Designing a minibinder for an actinomycete ester cyclase

The target was an ester cyclase from Actinomycetes, possibly one domain of a larger protein.

Target sequence: MSEDKTTELARRFVEAAWSNSGGYATLEALAAPEFSVKYSLMPAPIEGVEAYCALLRQTRASLEDIYIKFVHVATQGNTAVFSWEGGGTHKGEIMGIPGTGGALHWTGISIVEVTDGKVTKEWGEEDSARVLRQLGVIPAGI

The starting design was a minibinder of 64 residues: SDLFKGVKFKDKDEIIEGIEMLQDNQPSSYKFLLKALKSGDKEKAKELAEDMEEALEEFIEALS

Predicted starting complex, target first:
């Protein structure tokens, strides 16, 4: 598979996960049976696309108007790397903090592995300090 | 952390190496961050979260 096709599949996968309404059918179609995903703040990977979609639905209970905007893209072989901006409206409880109605915005990266036309693995990381400050979980800087 | 301070990735191999460095550094930092939050040590949590944010921002800058 060409690197352009790898990038296209990986982009579609990440966009489907973080589109406002959620592209769950697209995720199920693109994920390999062995798909796993880990975000930095999770203690363990989520195994399988069904569990991932469940997490994404739970996330949408607390965040509305979810968006993602890709900034940088680099692909080597089977691995696509994205930097992005994203966010949403804080409507439900996050880390014990009731929804404020305020906007949340953060940046991050997604590393996506594609094999035989299917997404096999994703690792994601976000700028947690920005999110935690916006929620009031840690003190603001100056 | 200064993992990627002033770095510009020259090719895709350097990007992959940079990802490996970031993954090795950040999971330990997140583990300590979660521990600090659970214990209520908000100043330690702030320090750790800022270090992780800085490393991520430097990595993203190195992509450009």

Two binder helices lay across a site built from the target's strands, nearby loops and a short helix. The strands offered Val81, Ile109, Ile111 and Trp123, beside an acidic stretch running from Glu125 to Asp127. The helix carried Arg130, Leu132 and Arg133, and loop residues such as Ser40 and Leu41 lined the edge.

Every structure and outcome here is a computed prediction, with no experiment behind it. Each candidate was compared with the parent, meaning the best design up to that point. Mutations always refer to the binder.

1. L63E replaced a leucine at the end of helix 2 that rested against the target's His72. The predicted verdict for binding was impairment. The variant could not be placed on the target with confidence, so its contacts were unknown. Trading a nonpolar contact for a charge that prefers water may have loosened this end of the helix.

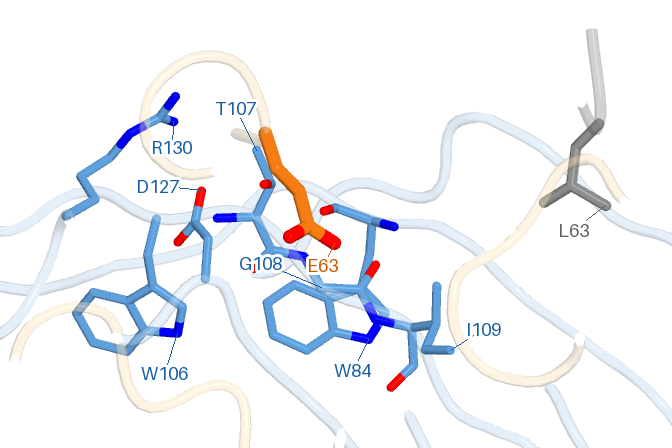
L63E overlaid on the parent's pose near the target's Trp106, Thr107 and Ile109, with the old side chain gray, the new one orange and target residues blue. Dashes in these pictures mark polar contacts in a single prediction; the text follows the consensus of the predictions, so the two can differ.

2. P27A changed a proline in helix 1 that had no consistent contact with the target. With it, the modelled association seemed to improve greatly, and this became the parent. Ala27 only grazed the target's Ser40, but the pose shifted. The binder's Lys12 left the target's Glu3 and Thr75 to hydrogen-bond with Gln76 and Asn78, while its Ile15 met the target's Val81. Proline lacks a backbone NH and distorts helices, so alanine probably let helix 1 sit better.

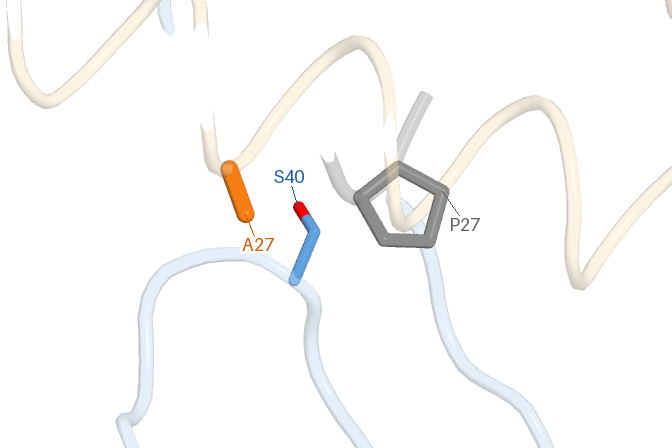
P27A beside the target's Ser40.

3. Y30F removed the hydroxyl from a helix 1 tyrosine lying against the target's Leu41. Binding was predicted to stay about the same, and the parent was kept. Phe30 touched the target's Leu41, Met95 and Leu132, while the binder's Ala49 and Glu53 lost some packing. The hydroxyl appeared dispensable in this nonpolar patch.

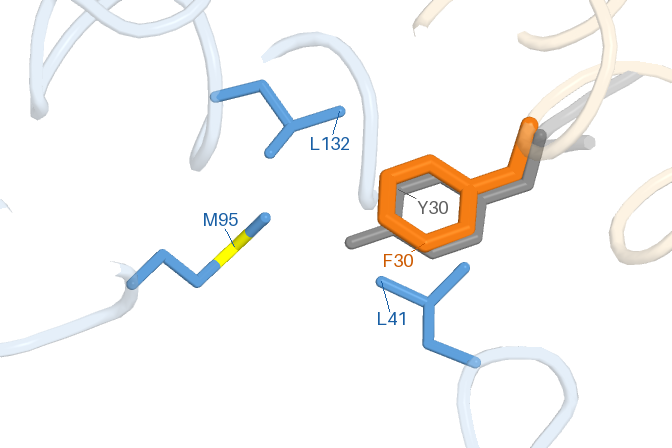
Y30F with the target's Leu41, Met95 and Leu132.

4. E53R reversed the charge of a helix 2 glutamate that formed salt bridges with the target's Arg130 and Arg133, while sitting against the like-charged Asp127. Predicted binding was far weaker, and no reliable placement emerged. Any relief near Asp127 was probably outweighed by losing the salt bridges and facing the target's arginines with another positive charge.

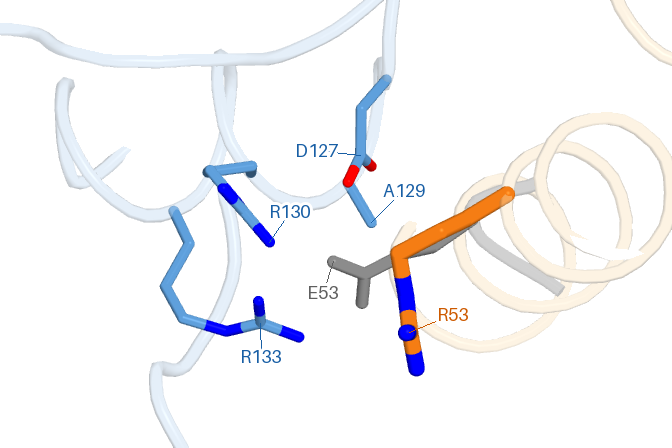
E53R among the target's Asp127, Ala129, Arg130 and Arg133.

5. E53Q gave the same glutamate, between the target's Asp127 and its arginines, a neutral amide of similar shape. Under this mutation, the modelled interface became far weaker. Gln53 hydrogen-bonded to the target's Asp127, but the salt bridges vanished and the pose moved, returning the binder's Lys12 to its original partners. The negative charge itself seemed to help hold the binder in position.

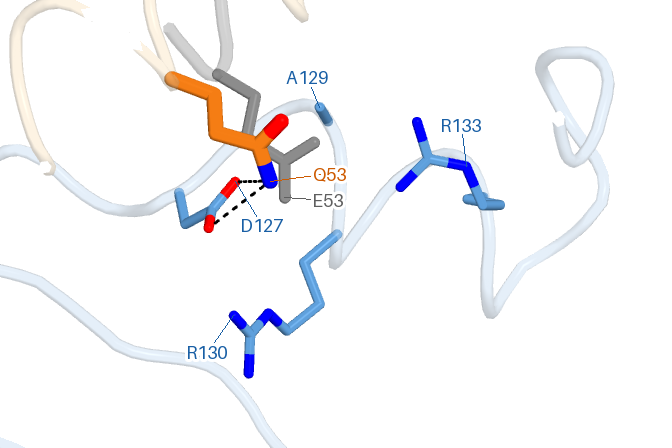
E53Q with the target's Asp127, Ala129, Arg130 and Arg133.

6. E50D shortened a helix 2 glutamate that had no lasting target contact in the parent. The predicted interface was plausibly more stable, and P27A/E50D became the parent. Asp50 formed a salt bridge with the target's Arg133, although the binder's Ala49 lost touch with the target's Ala129. The shorter, less flexible side chain may have held its charge more steadily beside the arginine.

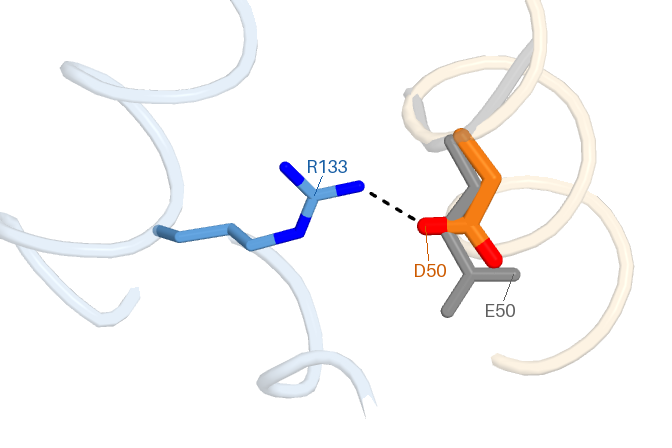
E50D next to the target's Arg133.

7. F59V put a small branched residue in place of a helix 2 phenylalanine that leaned on the target's Ile109. The computed verdict was a large impairment. Val59 hardly reached that isoleucine, and the binder's Ile19 lost the target's Trp123. New contacts elsewhere did not compensate. The ring probably filled space over the nonpolar strands that valine, also a poorer helix former, left empty.

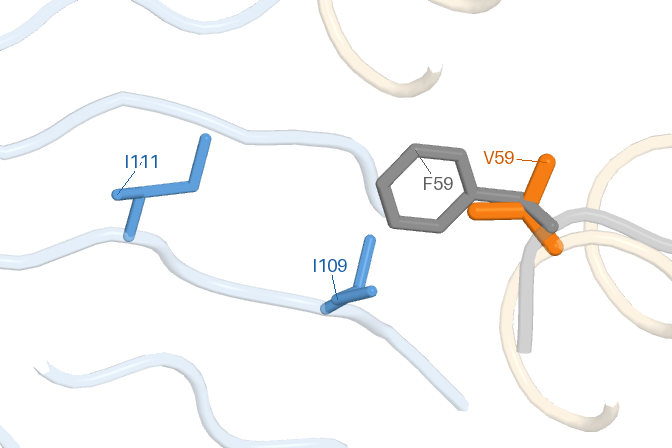
F59V with the target's Ile109 and Ile111.

8. E53D kept the charge but shortened the glutamate that bridged the target's Arg130 and Arg133 near Asp127. The modelled association seemed to deteriorate, and the parent stayed. Asp53 escaped the close approach to Asp127 and still paired with Arg133, but no longer with Arg130. Reach apparently mattered here as well as charge.

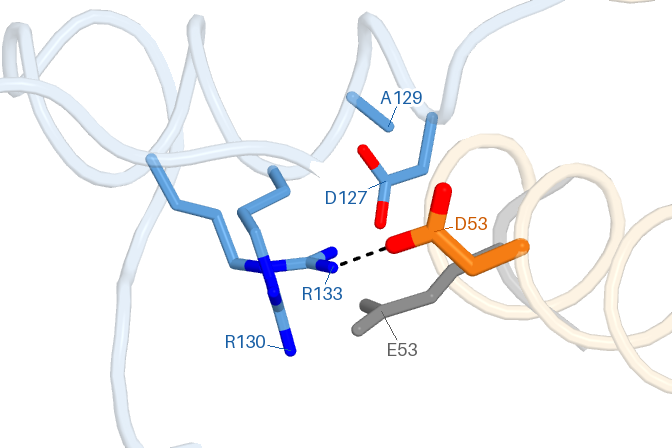
E53D alongside the target's Asp127, Ala129, Arg130 and Arg133.

9. D11E lengthened an aspartate in the loop before helix 1 that only brushed the target's Gln76. Binding was expected to remain about the same, so the mutation was not carried forward. Glu11 was just as marginal a contact, and a new backbone hydrogen bond between the binder's Lys10 and the target's Gln76 brought no clear benefit. Either acid seemed acceptable at this rim.

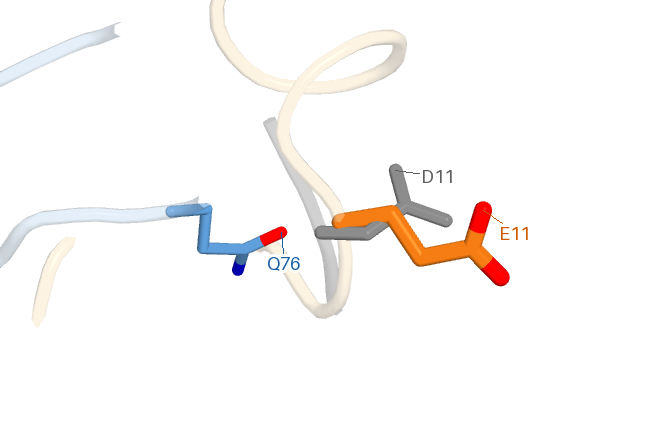
D11E near the target's Gln76.

10. L56I changed the branching of a helix 2 leucine in contact with the target's Ile109 and Asp127. Predicted binding was stronger, making P27A/E50D/L56I the parent. Ile56 lay against the target's Glu125 and Asp127. The binder's Tyr30, Leu33 and Met52 gained contacts with the target's Leu132, Ile138 and Ala129 respectively, while its Leu37 lost Ile138. The gain may have come from a better fit across these neighbors.

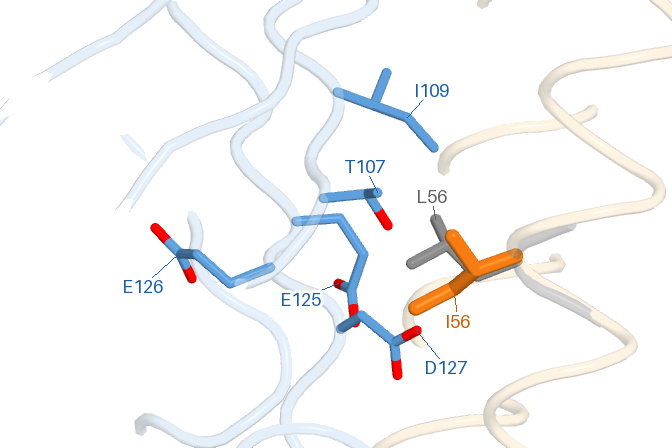
L56I with the target's Thr107, Ile109, Glu125, Glu126 and Asp127.

11. E53R returned on the new parent, where the glutamate touched the target's Ala129 and Arg130, sat near Asp127 and paired with Arg133. The modelled interface became weaker. Arg53 made only glancing contact with the target's Asp127, the salt bridge was gone, and the binder's Ala49 and Met52 lost nearby packing. This spot again appeared to be governed by the target's arginines.

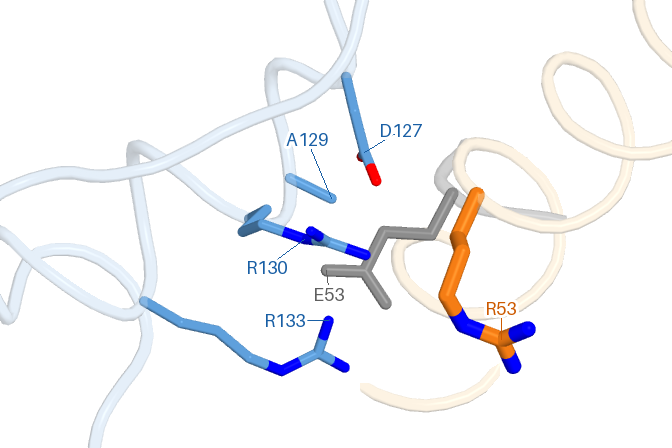
E53R amid the target's Asp127, Ala129, Arg130 and Arg133.

12. A27P restored proline in helix 1, where alanine lightly touched the target's Ser40. The predicted interface was plausibly far less stable. Pro27 made fuller contact with that serine, but the binder's Gln26 and Met52 lost the target's Glu125 and Ala129, and its Glu57 came near the like-charged Asp127. This supported the idea that proline disturbed how the helix sat.

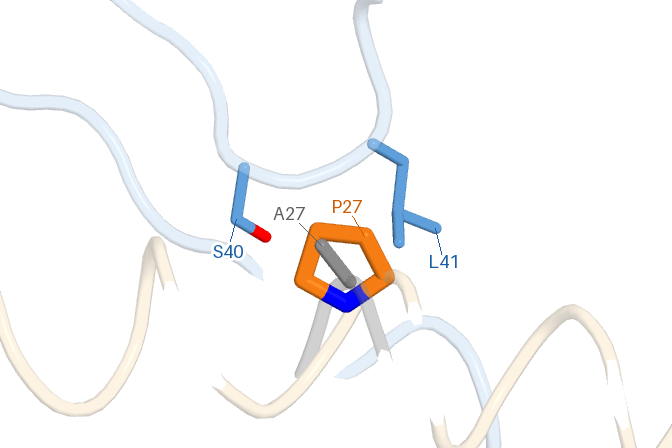
A27P beside the target's Ser40 and Leu41.

13. Y30M swapped the tyrosine, now against the target's Leu41 and Leu132, for a flexible nonpolar chain. The predicted verdict was essentially no change, and tyrosine stayed. Met30 kept those contacts and also reached the target's Met95 and Ser128. The patch evidently did not require an aromatic ring, and touching more residues brought no clear gain.

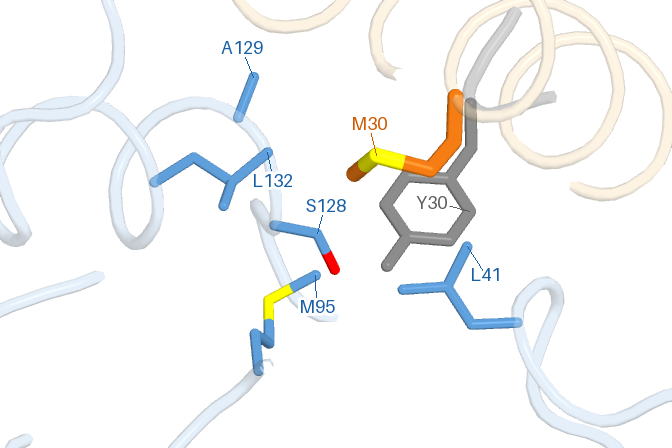
Y30M with the target's Leu41, Met95, Ser128, Ala129 and Leu132.

14. Y30F was revisited on this parent, removing the hydroxyl from the ring that touched the target's Leu41 and Leu132. The modelled association seemed to hold, and the parent was retained. Phe30 kept Leu41 and exchanged Leu132 for the target's Met95. Bulky, largely nonpolar side chains looked interchangeable here.

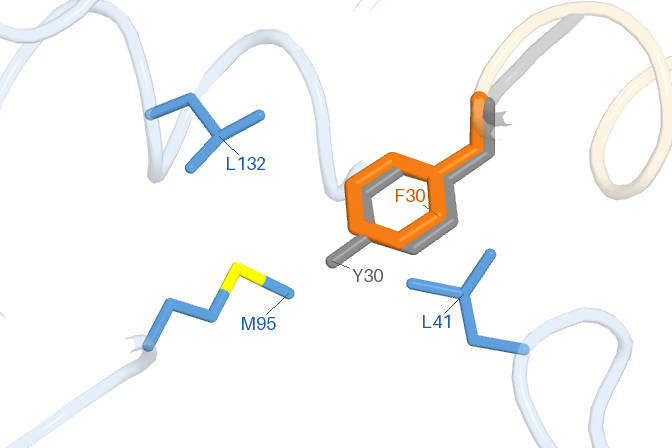
Y30F near the target's Leu41, Met95 and Leu132.

15. I56R introduced a positive charge where isoleucine lay against the target's Glu125 and Asp127. Binding was predicted to weaken sharply. Arg56 did form salt bridges with both acids and hydrogen bonds with the target's Thr107, while the binder's Leu63 lost the target's His72. Those new bonds did not explain the result. Fitting a long charged group into a space suited to a compact one may have cost more than they repaid.

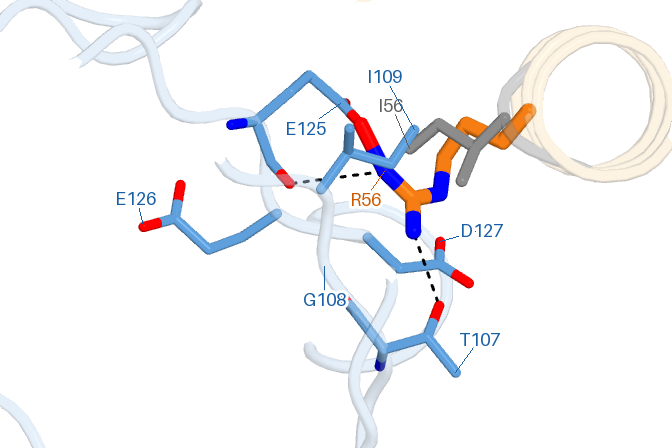
I56R among the target's Thr107, Ile109, Glu125, Glu126 and Asp127.

16. L22Y enlarged a helix 1 leucine that rested on the target's Glu125. Computed binding was weaker. Tyr22 kept that contact and the binder's Gln23 gained a hydrogen bond to the same glutamate, but its Ile19, Gln26 and Tyr30 lost the target's Ile109, Glu125 and Leu132 respectively. The larger ring probably displaced its neighbors along the helix.

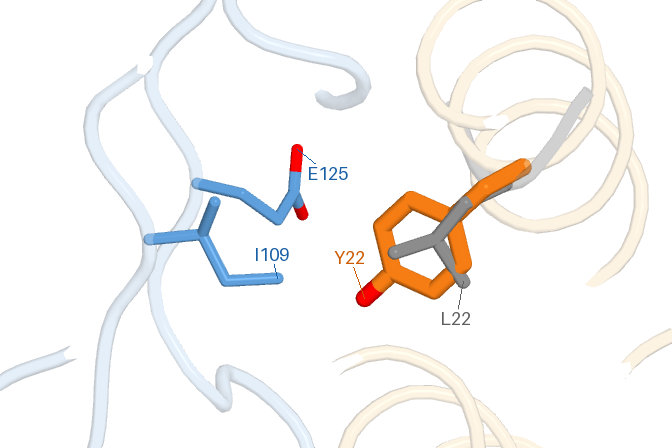
L22Y with the target's Ile109 and Glu125.

17. A27D placed an acid where alanine skimmed the target's Ser40. The modelled interface became far weaker. Asp27 made little contact itself, while the binder's Glu20 lost its hydrogen bond to the target's Trp123 and its Gln23 lost one to the backbone of the target's Lys38. Aspartate, like proline, is a poorer helix former than alanine, and its charge found no partner, either of which could have unsettled helix 1.

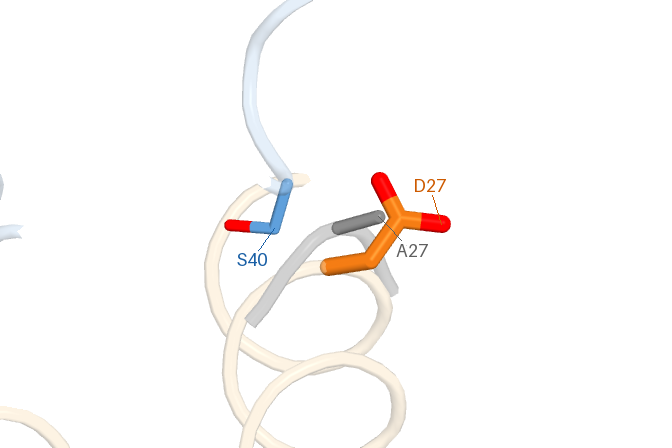
A27D next to the target's Ser40.

18. I60K replaced a helix 2 isoleucine that covered the target's Ser83 and Ile109. The predicted interface was plausibly less stable, so the parent stood. Lys60 kept Ile109 and hydrogen-bonded to the target's Thr107, but lost Ser83, and the binder's Leu63 came away from the target's His72. A polar bond seemed a poor exchange for snug nonpolar packing.

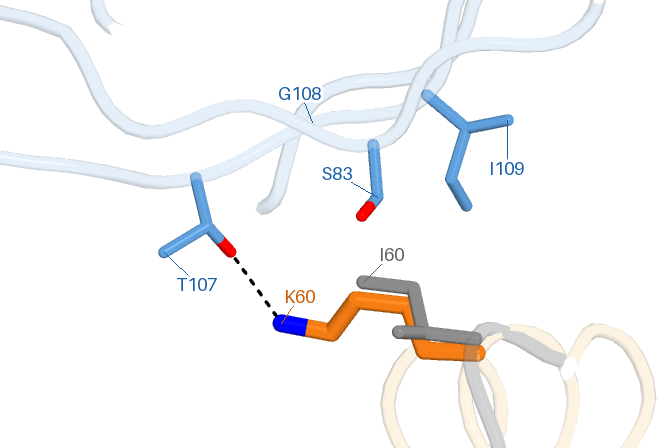
I60K with the target's Ser83, Thr107, Gly108 and Ile109.

The best design overall was P27A/E50D/L56I, which was predicted to bind far better than the start and had a confidently modelled interface.

Final sequence: SDLFKGVKFKDKDEIIEGIEMLQDNQASSYKFLLKALKSGDKEKAKELADDMEEAIEEFIEALS

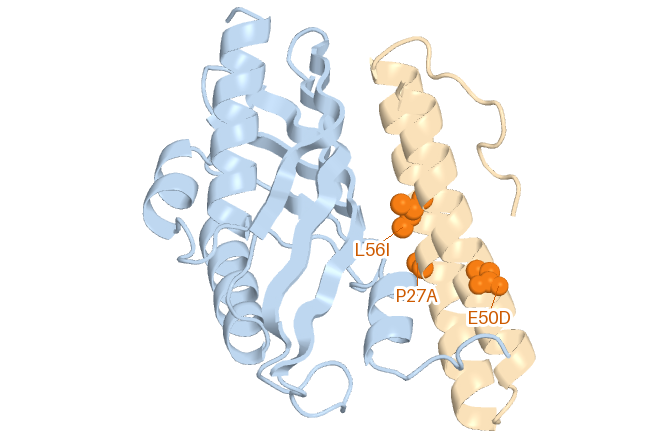
The whole final complex, with the target pale blue, the binder pale orange and the side chains that differ from the start as orange spheres.

For this target, the predictions favored nonpolar packing across the strands. The binder's Ile15, Ile16 and Ile19 together covered the target's Val81, Ile109, Ile111 and Trp123, with hydrogen bonds from binder Lys12, Glu20 and Gln23 alongside, though none of these was mutated. On helix 2, the preference was for isoleucine at 56, a large ring at 59, and aliphatic side chains at 60 and 63. On helix 1, it was for a small, helix-friendly alanine at 27 and leucine over tyrosine at 22. Position 30 accepted tyrosine, phenylalanine or methionine, and position 11 either acid.

The predictions also favored negative charge facing the target's Arg130 and Arg133, supplied by aspartate at binder position 50 and the longer glutamate at 53, even with the target's Asp127 close by. They argued against neutralizing, reversing or shortening Glu53, against proline or aspartate at 27, and against shrinking Phe59. Charged replacements at 56, 60 and 63 were disfavored too, even where they added hydrogen bonds or salt bridges.